# A nanobody against a DinB-like protein

Our target was a DinB-like domain-containing protein from Deinococci, possibly represented here by just one domain. The site combined a helical surface, rich in aromatic side chains and histidines, with the loops beside it.

The target sequence: MDTRFLARFGRTPADALARLEAELDAFEAQARRLEAQGRWTQAPASGGWSPAQIAEHVLKVNVGCSKAVHLLRSGRDLPPLPRVPGSYQDGRRQSPPAMLPGDGQPWASLEAAWQQARTRLHAAVQAEGPWPDDRCIFHPFLEDLNALQWLQMAAYHTAHHRGQLPAD

The starting nanobody, 118 residues long: QVQLVESGGGLVQPGGSLRLSCAASGFIVKDYMTNWYRQVPGQGLEWVTSILPLGFTLYADSVKGRFTVSRDNPKSTVSLQMNSLKPEDTGVYYCMAIDIFTGGPQHWGQGTQVTVSS

Predicted starting complex, target first:
């Protein structure tokens, strides 16, 4: 897949981090509104994840993105990571189990882990050192991504799921 | 129940145009990556173009500048405008939708025939 479109989420690490932070701020603001309205755990009538489940998923993905950015920037040998495209069962593509949400927890129960993940991703980006182009970690759908692209993907993914939250 | 139905195929002369449509039901089309593939006679299935969540588009080199993919979210349709058609564009065109962020099955249409011939 041609992943050059990810540059729309920031052409530099600083710009991509700024975009991600803006999307996280907007997500959190909507999360607080939905919780105040009693809508946080309410699944949509059309089916799919509740806002609480969406937030659990976004958290898990951003934890993974933070680890990917950190490892790719570290200069250390990468551990043997799976290069597994998304799996199929009965002709159906399955999400990796580690990325599926739980039952959707209250925002108050999720918030500490959410802020910790946010702080760790920020630190991984702000650390001194290079942004190598030629070291990659495999994403099951977007294929090989370098450190900047993992950061851009976090911003893209957060923006997508913020847009899935119900409007006021 | 998820369903994709292609339409708009036909016979055209080289240099002509066609507009294919992929009508989607049973899912929110803006949240999915929708792809066009073609089965060319004597060859395997070839990726043609994709439209992604948030509206980004991708094209195979062989169709860039000639084909345009678009999505109409209220009508739950993805369209493929094909201009400057060549004989090598002949094939059965399939749309496929998948949720690249949350997973789930690939959803395939039944295909529509495009024939570019004098």
């Amino acid at each position: 897949m041609d992943t050059r479109f990810l540059a729309r989420f920031g052409r530099t690490p600083a710009d991509a981090l700024a975009r991600l932070e803006a999307e996280l701020d907007a997500f959190e603001a909507q999360a607080r509104r939905l919780e105040a309205q009693g809508r946080w755990t309410q699944a949509p009538a059309s089916g799919g994840w509740s806002p609480a489940q969406i937030a659990e998923h976004v958290l898990k993905v951003n934890v993974g993105c933070s680890k990917a950015v950190h490892l790719l920037r570290s200069g250390r040998d990468l551990p043997p990571l799976p290069r597994v495209p998304g799996s199929y069962q009965d002709g159906r593509r399955q999400s990796p189990p580690a990325m599926l949400p739980g039952d959707g927890q209250p925002w108050a129960s999720l918030e500490a882990a959410w802020q910790q993940a946010r702080t760790r991703l920020h630190a991984a980006v702000q650390a001194e050192g290079p942004w190598p182009d030629d070291r990659c970690i495999f994403h099951p759908f977007l294929e090989d991504l370098n450190a900047l692209q993992w950061l851009q993907m976090a911003a893209y993914h957060t923006a997508h799921h913020r847009g899935q939250l119900p409007a006021d | 129940q998820v369903q994709l139905v292609e339409s708009g195929g036909g016979l055209v002369q080289p240099g002509g145009s066609l507009r294919l449509s992929c009508a989607a039901s049973g899912f929110i089309v803006k949240d999915y990556m929708t792809n066009w593939y073609r089965q060319v006679p004597g060859q395997g299935l070839e990726w043609v173009t994709s439209i992604l969540p948030l509206g980004f588009t991708l094209y195979a080199d062989s169709v860039k500048g000639r084909f345009t993919v678009s999505r109409d979210n209220p009508k739950s349709t993805v369209s493929l405008q094909m201009n400057s058609l060549k004989p090598e564009d002949t094939g059965v065109y399939y749309c496929m939708a998948i949720d690249i962020f949350t997973g789930g099955p690939q959803h395939w249409g039944q295909g529509t025939q495009v024939t570019v011939s004098s």

Every structure and binding effect described here was computed, and none was measured. Numbering runs sequentially along each chain, without an antibody numbering scheme. A script chose each mutation and applied it to the best design so far, which I'll call the template.

## CDR2 and the base of CDR3

We began with p.Leu58Tyr in CDR2, where the leucine only grazed the target's Met1, Asp2 and Phe5. The modelled interaction became far weaker, and the template stayed as it was. The mutant had no reliable pose, so we could only suspect that a bulky ring fitted poorly beside the target's N-terminus.

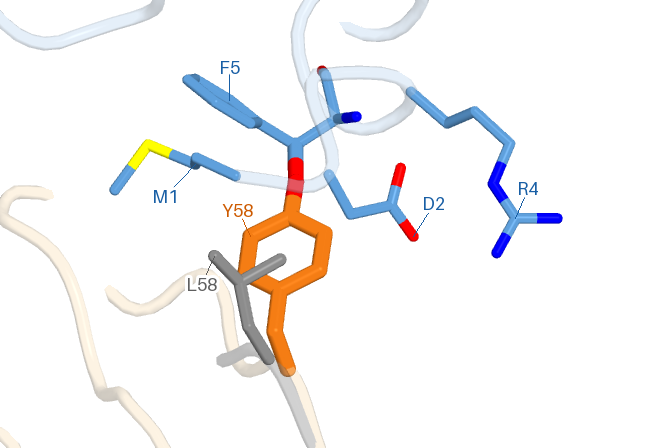
The p.Leu58Tyr mutation near target Met1, Asp2, Arg4 and Phe5, with the old side chain gray, the new one orange and target residues blue. The close-ups each come from a single predicted structure, whose polar contacts are dashed; the discussion ignores those that don't recur across predictions.

Over in CDR3, p.Ile98Val shortened a side chain that rested against the target's Arg93. The calculation favored this mutant, and it became the template. The valine lay against target Phe141 instead, while a backbone hydrogen bond between binder Gly104 and target Arg93 disappeared. Removing one carbon may have let the loop settle toward the aromatic ring, a good partner for a small hydrophobic side chain.

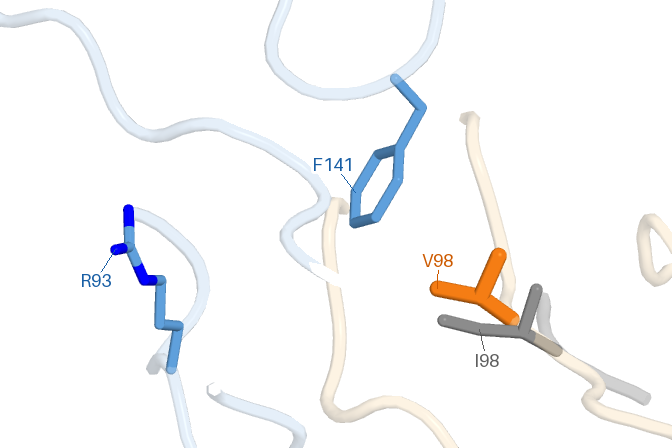
The p.Ile98Val mutation with target Arg93 and Phe141.

Back in CDR2, p.Leu52Pro replaced a leucine that leaned on the target's Phe5. This was strongly disfavored by the calculation, and no dependable pose emerged. Proline has less reach and restricts the backbone, so placing it directly before the binder's Pro53 plausibly distorted the loop.

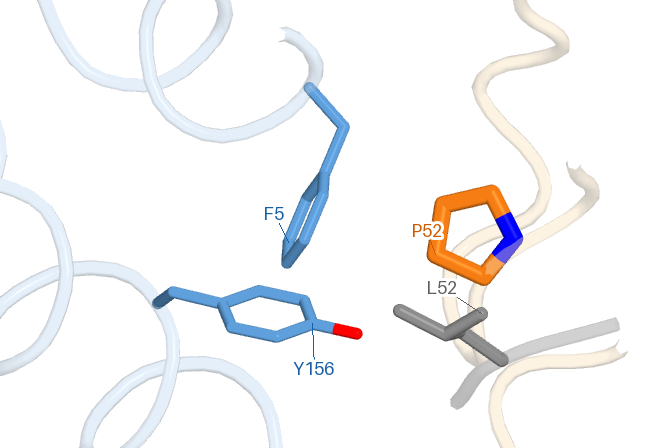
The p.Leu52Pro mutation with target Phe5 and Tyr156.

## CDR1 and the flanks of CDR3

The CDR1 mutation p.Ile28Leu changed a residue with no consistent target contact. The modelled interaction was essentially unchanged, so we kept the valine-bearing template. Leucine found no steady partner either, although binder Gln106 regained a contact with target Tyr88 seen in the starting design. Exchanging similar side chains away from the contact surface apparently mattered little.

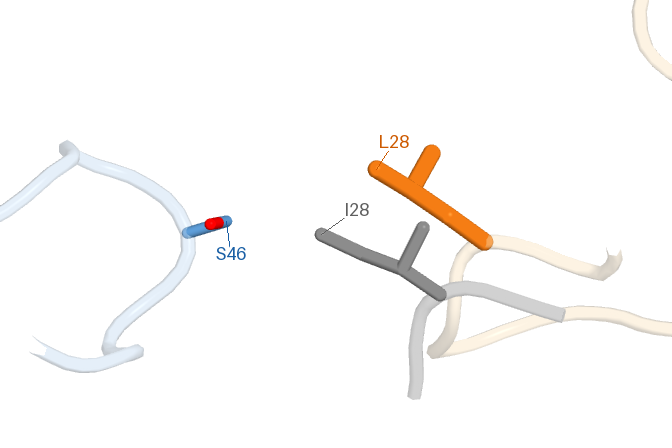
The p.Ile28Leu mutation with target Ser46.

With p.Val98Gly, we removed the CDR3 side chain that sat against the target's Phe141. Predicted binding weakened sharply, and the mutant could not be placed with confidence. Glycine offers no side chain for packing and also loosens the backbone. Taken with the isoleucine result, this suggested that the position needed some hydrophobic bulk, with valine the best size tried.

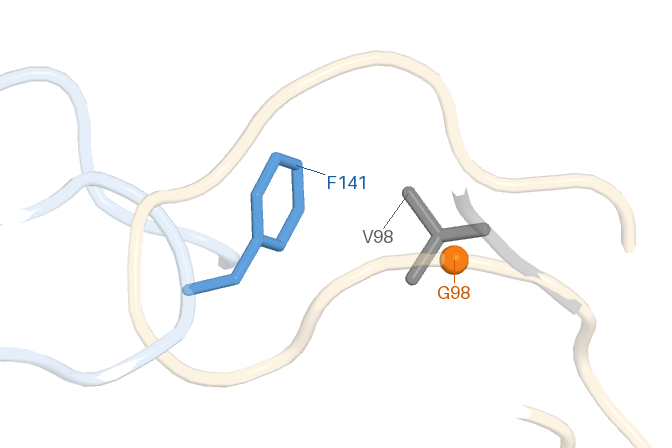
The p.Val98Gly mutant laid onto the template's pose, with target Phe141.

In CDR1, p.Asp31Ala replaced an aspartate that pressed against the target's His160 and Gln164 and hydrogen-bonded to the latter. The modelled interaction got much weaker. Alanine only brushed those two residues, and the bond was gone. A methyl group cannot accept a hydrogen bond, so this polar patch probably needed the carboxylate's reach and chemistry.

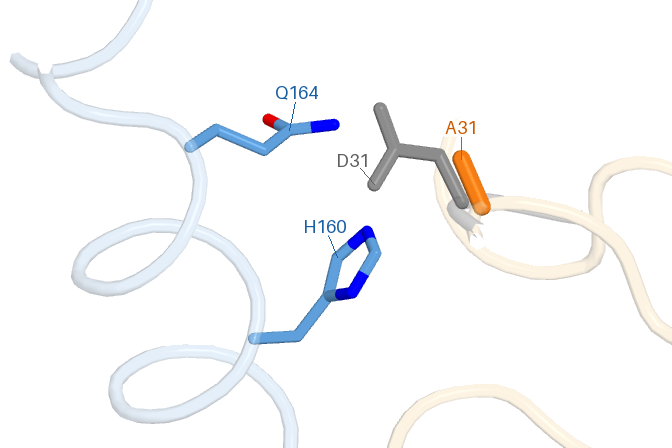
The p.Asp31Ala mutation with target His160 and Gln164.

The CDR3 mutation p.Gln106Ala trimmed a glutamine that, in this template, lightly touched the target's Gly91 and Phe141. The calculation showed no real preference, and the glutamine stayed. Alanine retained only a faint contact with Gly91. Here was another polar residue cut back to alanine, but its glancing contacts seemed to contribute little.

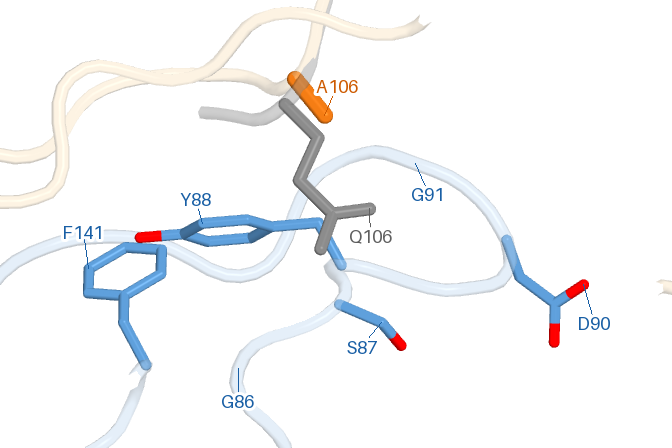
The p.Gln106Ala mutation with target Gly86, Ser87, Tyr88, Asp90, Gly91 and Phe141.

## CDR2 against the helices

The mutation p.Leu58Tyr came up again, now on the template carrying Val98, where the leucine nestled against the target's Met1. The calculation heavily disfavored it and gave no trustworthy pose. Seeing this in both backgrounds supported the idea that the spot suited an aliphatic side chain better than a larger ring with a hydroxyl.

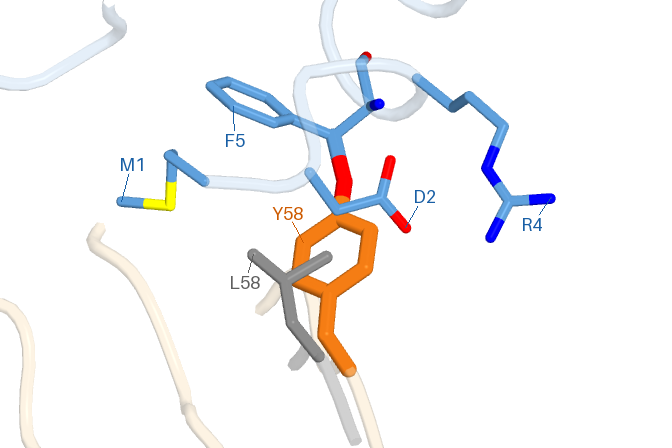
The p.Leu58Tyr mutation with target Met1, Asp2, Arg4 and Phe5.

Next, p.Leu54Val altered a leucine lying across the target's Tyr156, Ala159 and His160. The modelled interaction was far weaker, with no convincing placement of the nanobody. Valine is also hydrophobic, but it is shorter and branches closer to the backbone, so it may have failed to match this helical surface.

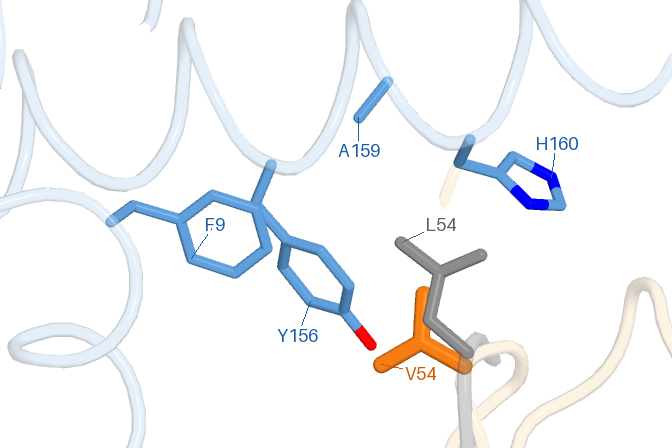
The p.Leu54Val mutant laid onto the template's pose, with target Phe9, Tyr156, Ala159 and His160.

At the same position, p.Leu54Trp put a large double ring where leucine met those three target residues. This mutant was also strongly disfavored by the calculation and lacked a reliable pose. Crowding was a reasonable guess. With both a smaller and a larger replacement faring badly, shape appeared to matter as well as hydrophobicity.

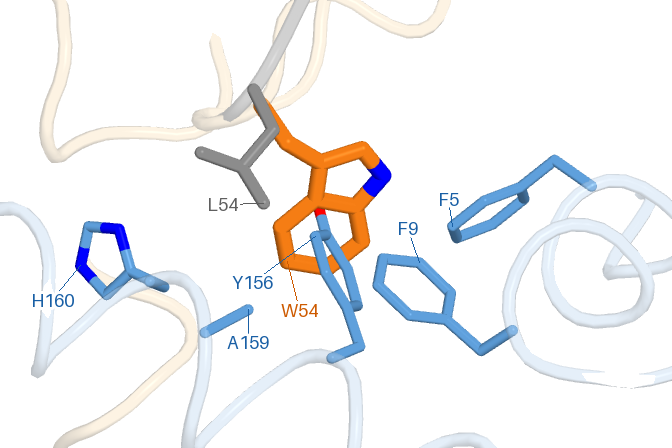
The p.Leu54Trp mutant laid onto the template's pose, with target Phe5, Phe9, Tyr156, Ala159 and His160.

Two residues along, p.Phe56Gly removed a ring that contacted the target's Phe5, Arg8, Phe9 and Tyr156. Predicted binding fell steeply, and the pose became uncertain. The phenylalanine had bridged the N-terminal helix and the helix carrying Tyr156, so its removal probably left a gap in an aromatic cluster.

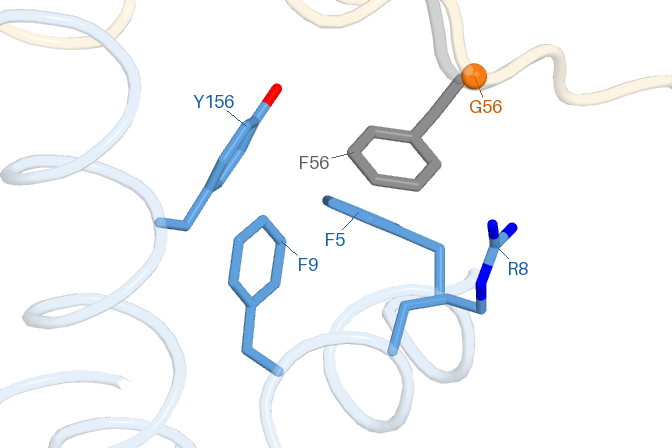
The p.Phe56Gly mutant laid onto the template's pose, with target Phe5, Arg8, Phe9 and Tyr156.

Then p.Leu54His offered a polar ring in place of the leucine on target Tyr156, Ala159 and His160. The modelled interaction weakened greatly, leaving the template unchanged. Histidine kept the Tyr156 contact and hydrogen-bonded to His160. Elsewhere, binder Leu58 gained contact with target Phe5, and binder Phe101 gained contact with target Met153 and a backbone hydrogen bond to His157. However, binder Asp31 lost its bond to Gln164, and binder Pro53 lost its packing on His160. I took this as another sign that leucine's shape seated the interface in a way that new contacts could not replace.

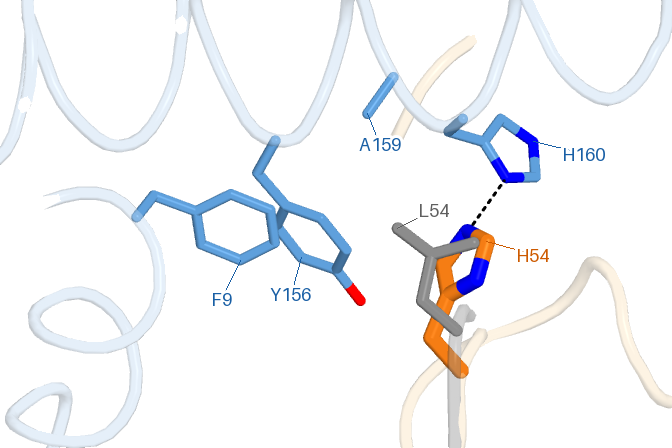
The p.Leu54His mutation with target Phe9, Tyr156, Ala159 and His160.

## The middle of CDR3

The mutation p.Thr102Arg lengthened a residue that lay against the target's Trp49 and made a backbone hydrogen bond to Ser95. The modelled interaction got stronger, and this mutant became the template. Arginine preserved both contacts and added a hydrogen bond to target Gln164. Its long stem could apparently stay against the tryptophan while its tip reached a partner too distant for threonine.

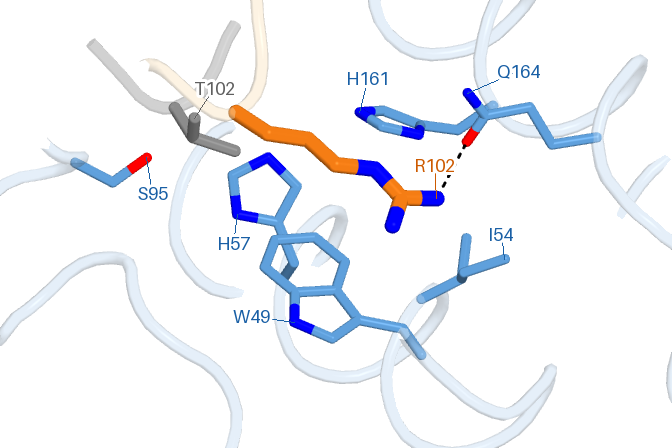
The p.Thr102Arg mutation with target Trp49, Ile54, His57, Ser95, His161 and Gln164.

Next door, p.Phe101Met exchanged a ring resting on the target's Tyr156, His157 and His160 for a flexible chain. The calculation disfavored the exchange, so phenylalanine stayed. Methionine touched the same residues and added backbone hydrogen bonds to target His57 and His157, while binder Asp31 stopped packing against Gln164. A flat, rigid ring may simply have fitted these aromatic neighbors better.

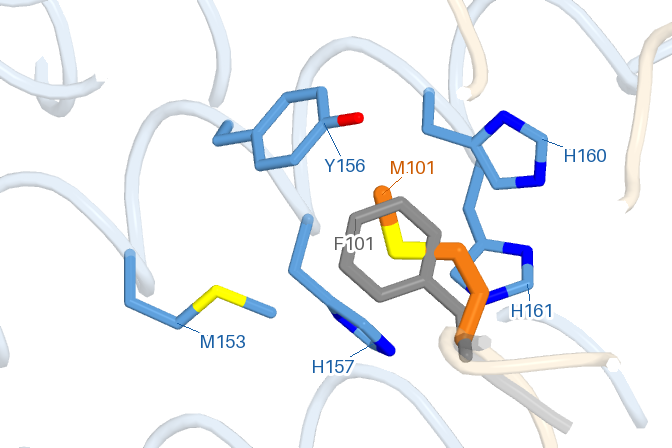
The p.Phe101Met mutation with target Met153, Tyr156, His157, His160 and His161.

With p.Gly104Tyr, a large side chain replaced a glycine that skimmed the target's Gly86, Ser87, Arg93 and Gln94. The modelled interaction became weaker, and the mutation was dropped. Tyrosine made only slight contact with target Trp49 and Arg93, while binder Arg102 gained packing on His161. Those contacts did not explain the loss, though the loop may have needed glycine's backbone freedom.

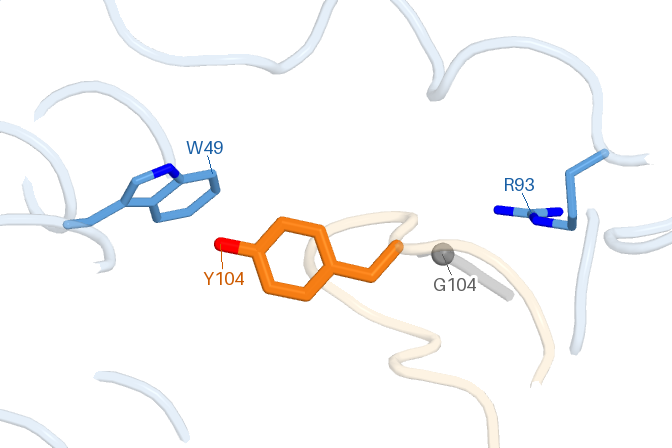
The p.Gly104Tyr mutation with target Trp49 and Arg93.

## The interface as a whole

The best design carried p.Ile98Val and p.Thr102Arg. The calculation favored it over the start by a wide margin, and its predicted interface was confident.

Its sequence: QVQLVESGGGLVQPGGSLRLSCAASGFIVKDYMTNWYRQVPGQGLEWVTSILPLGFTLYADSVKGRFTVSRDNPKSTVSLQMNSLKPEDTGVYYCMAVDIFRGGPQHWGQGTQVTVSS

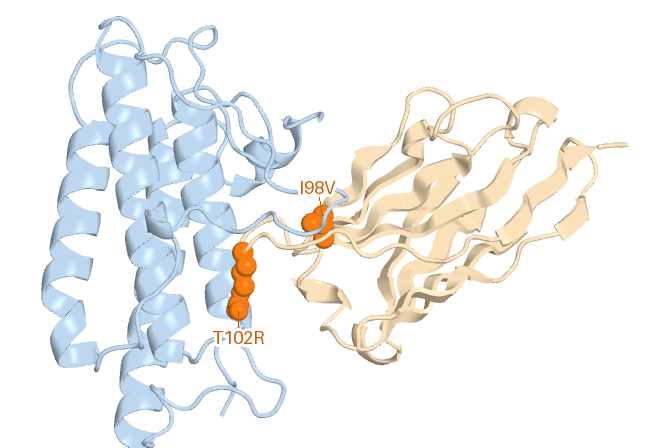
The final complex, with the target pale blue, the binder pale orange and the changed side chains as orange spheres.

So what did this target want? In CDR2, the predictions favored a closely fitted hydrophobic surface: Leu52 on target Phe5, Leu54 on Phe9 and Tyr156, Leu58 on Met1, and the ring of Phe56 in the aromatic cluster. In CDR3, they favored a compact Val98 against target Phe141 and an aromatic Phe101 against Tyr156, His157 and His160. Target Gln164 was best served by two polar partners, the binder's Asp31 and the long Arg102.

The predictions argued against proline at binder position 52, a smaller, bulkier or polar replacement at 54, tyrosine at 58 or 104, and stripping the side chains at 31, 56 or 98. Positions 28 and 106 tolerated the changes tried. An added hydrogen bond was favored when the existing contacts survived, and disfavored when it came at the cost of a well-fitted side chain.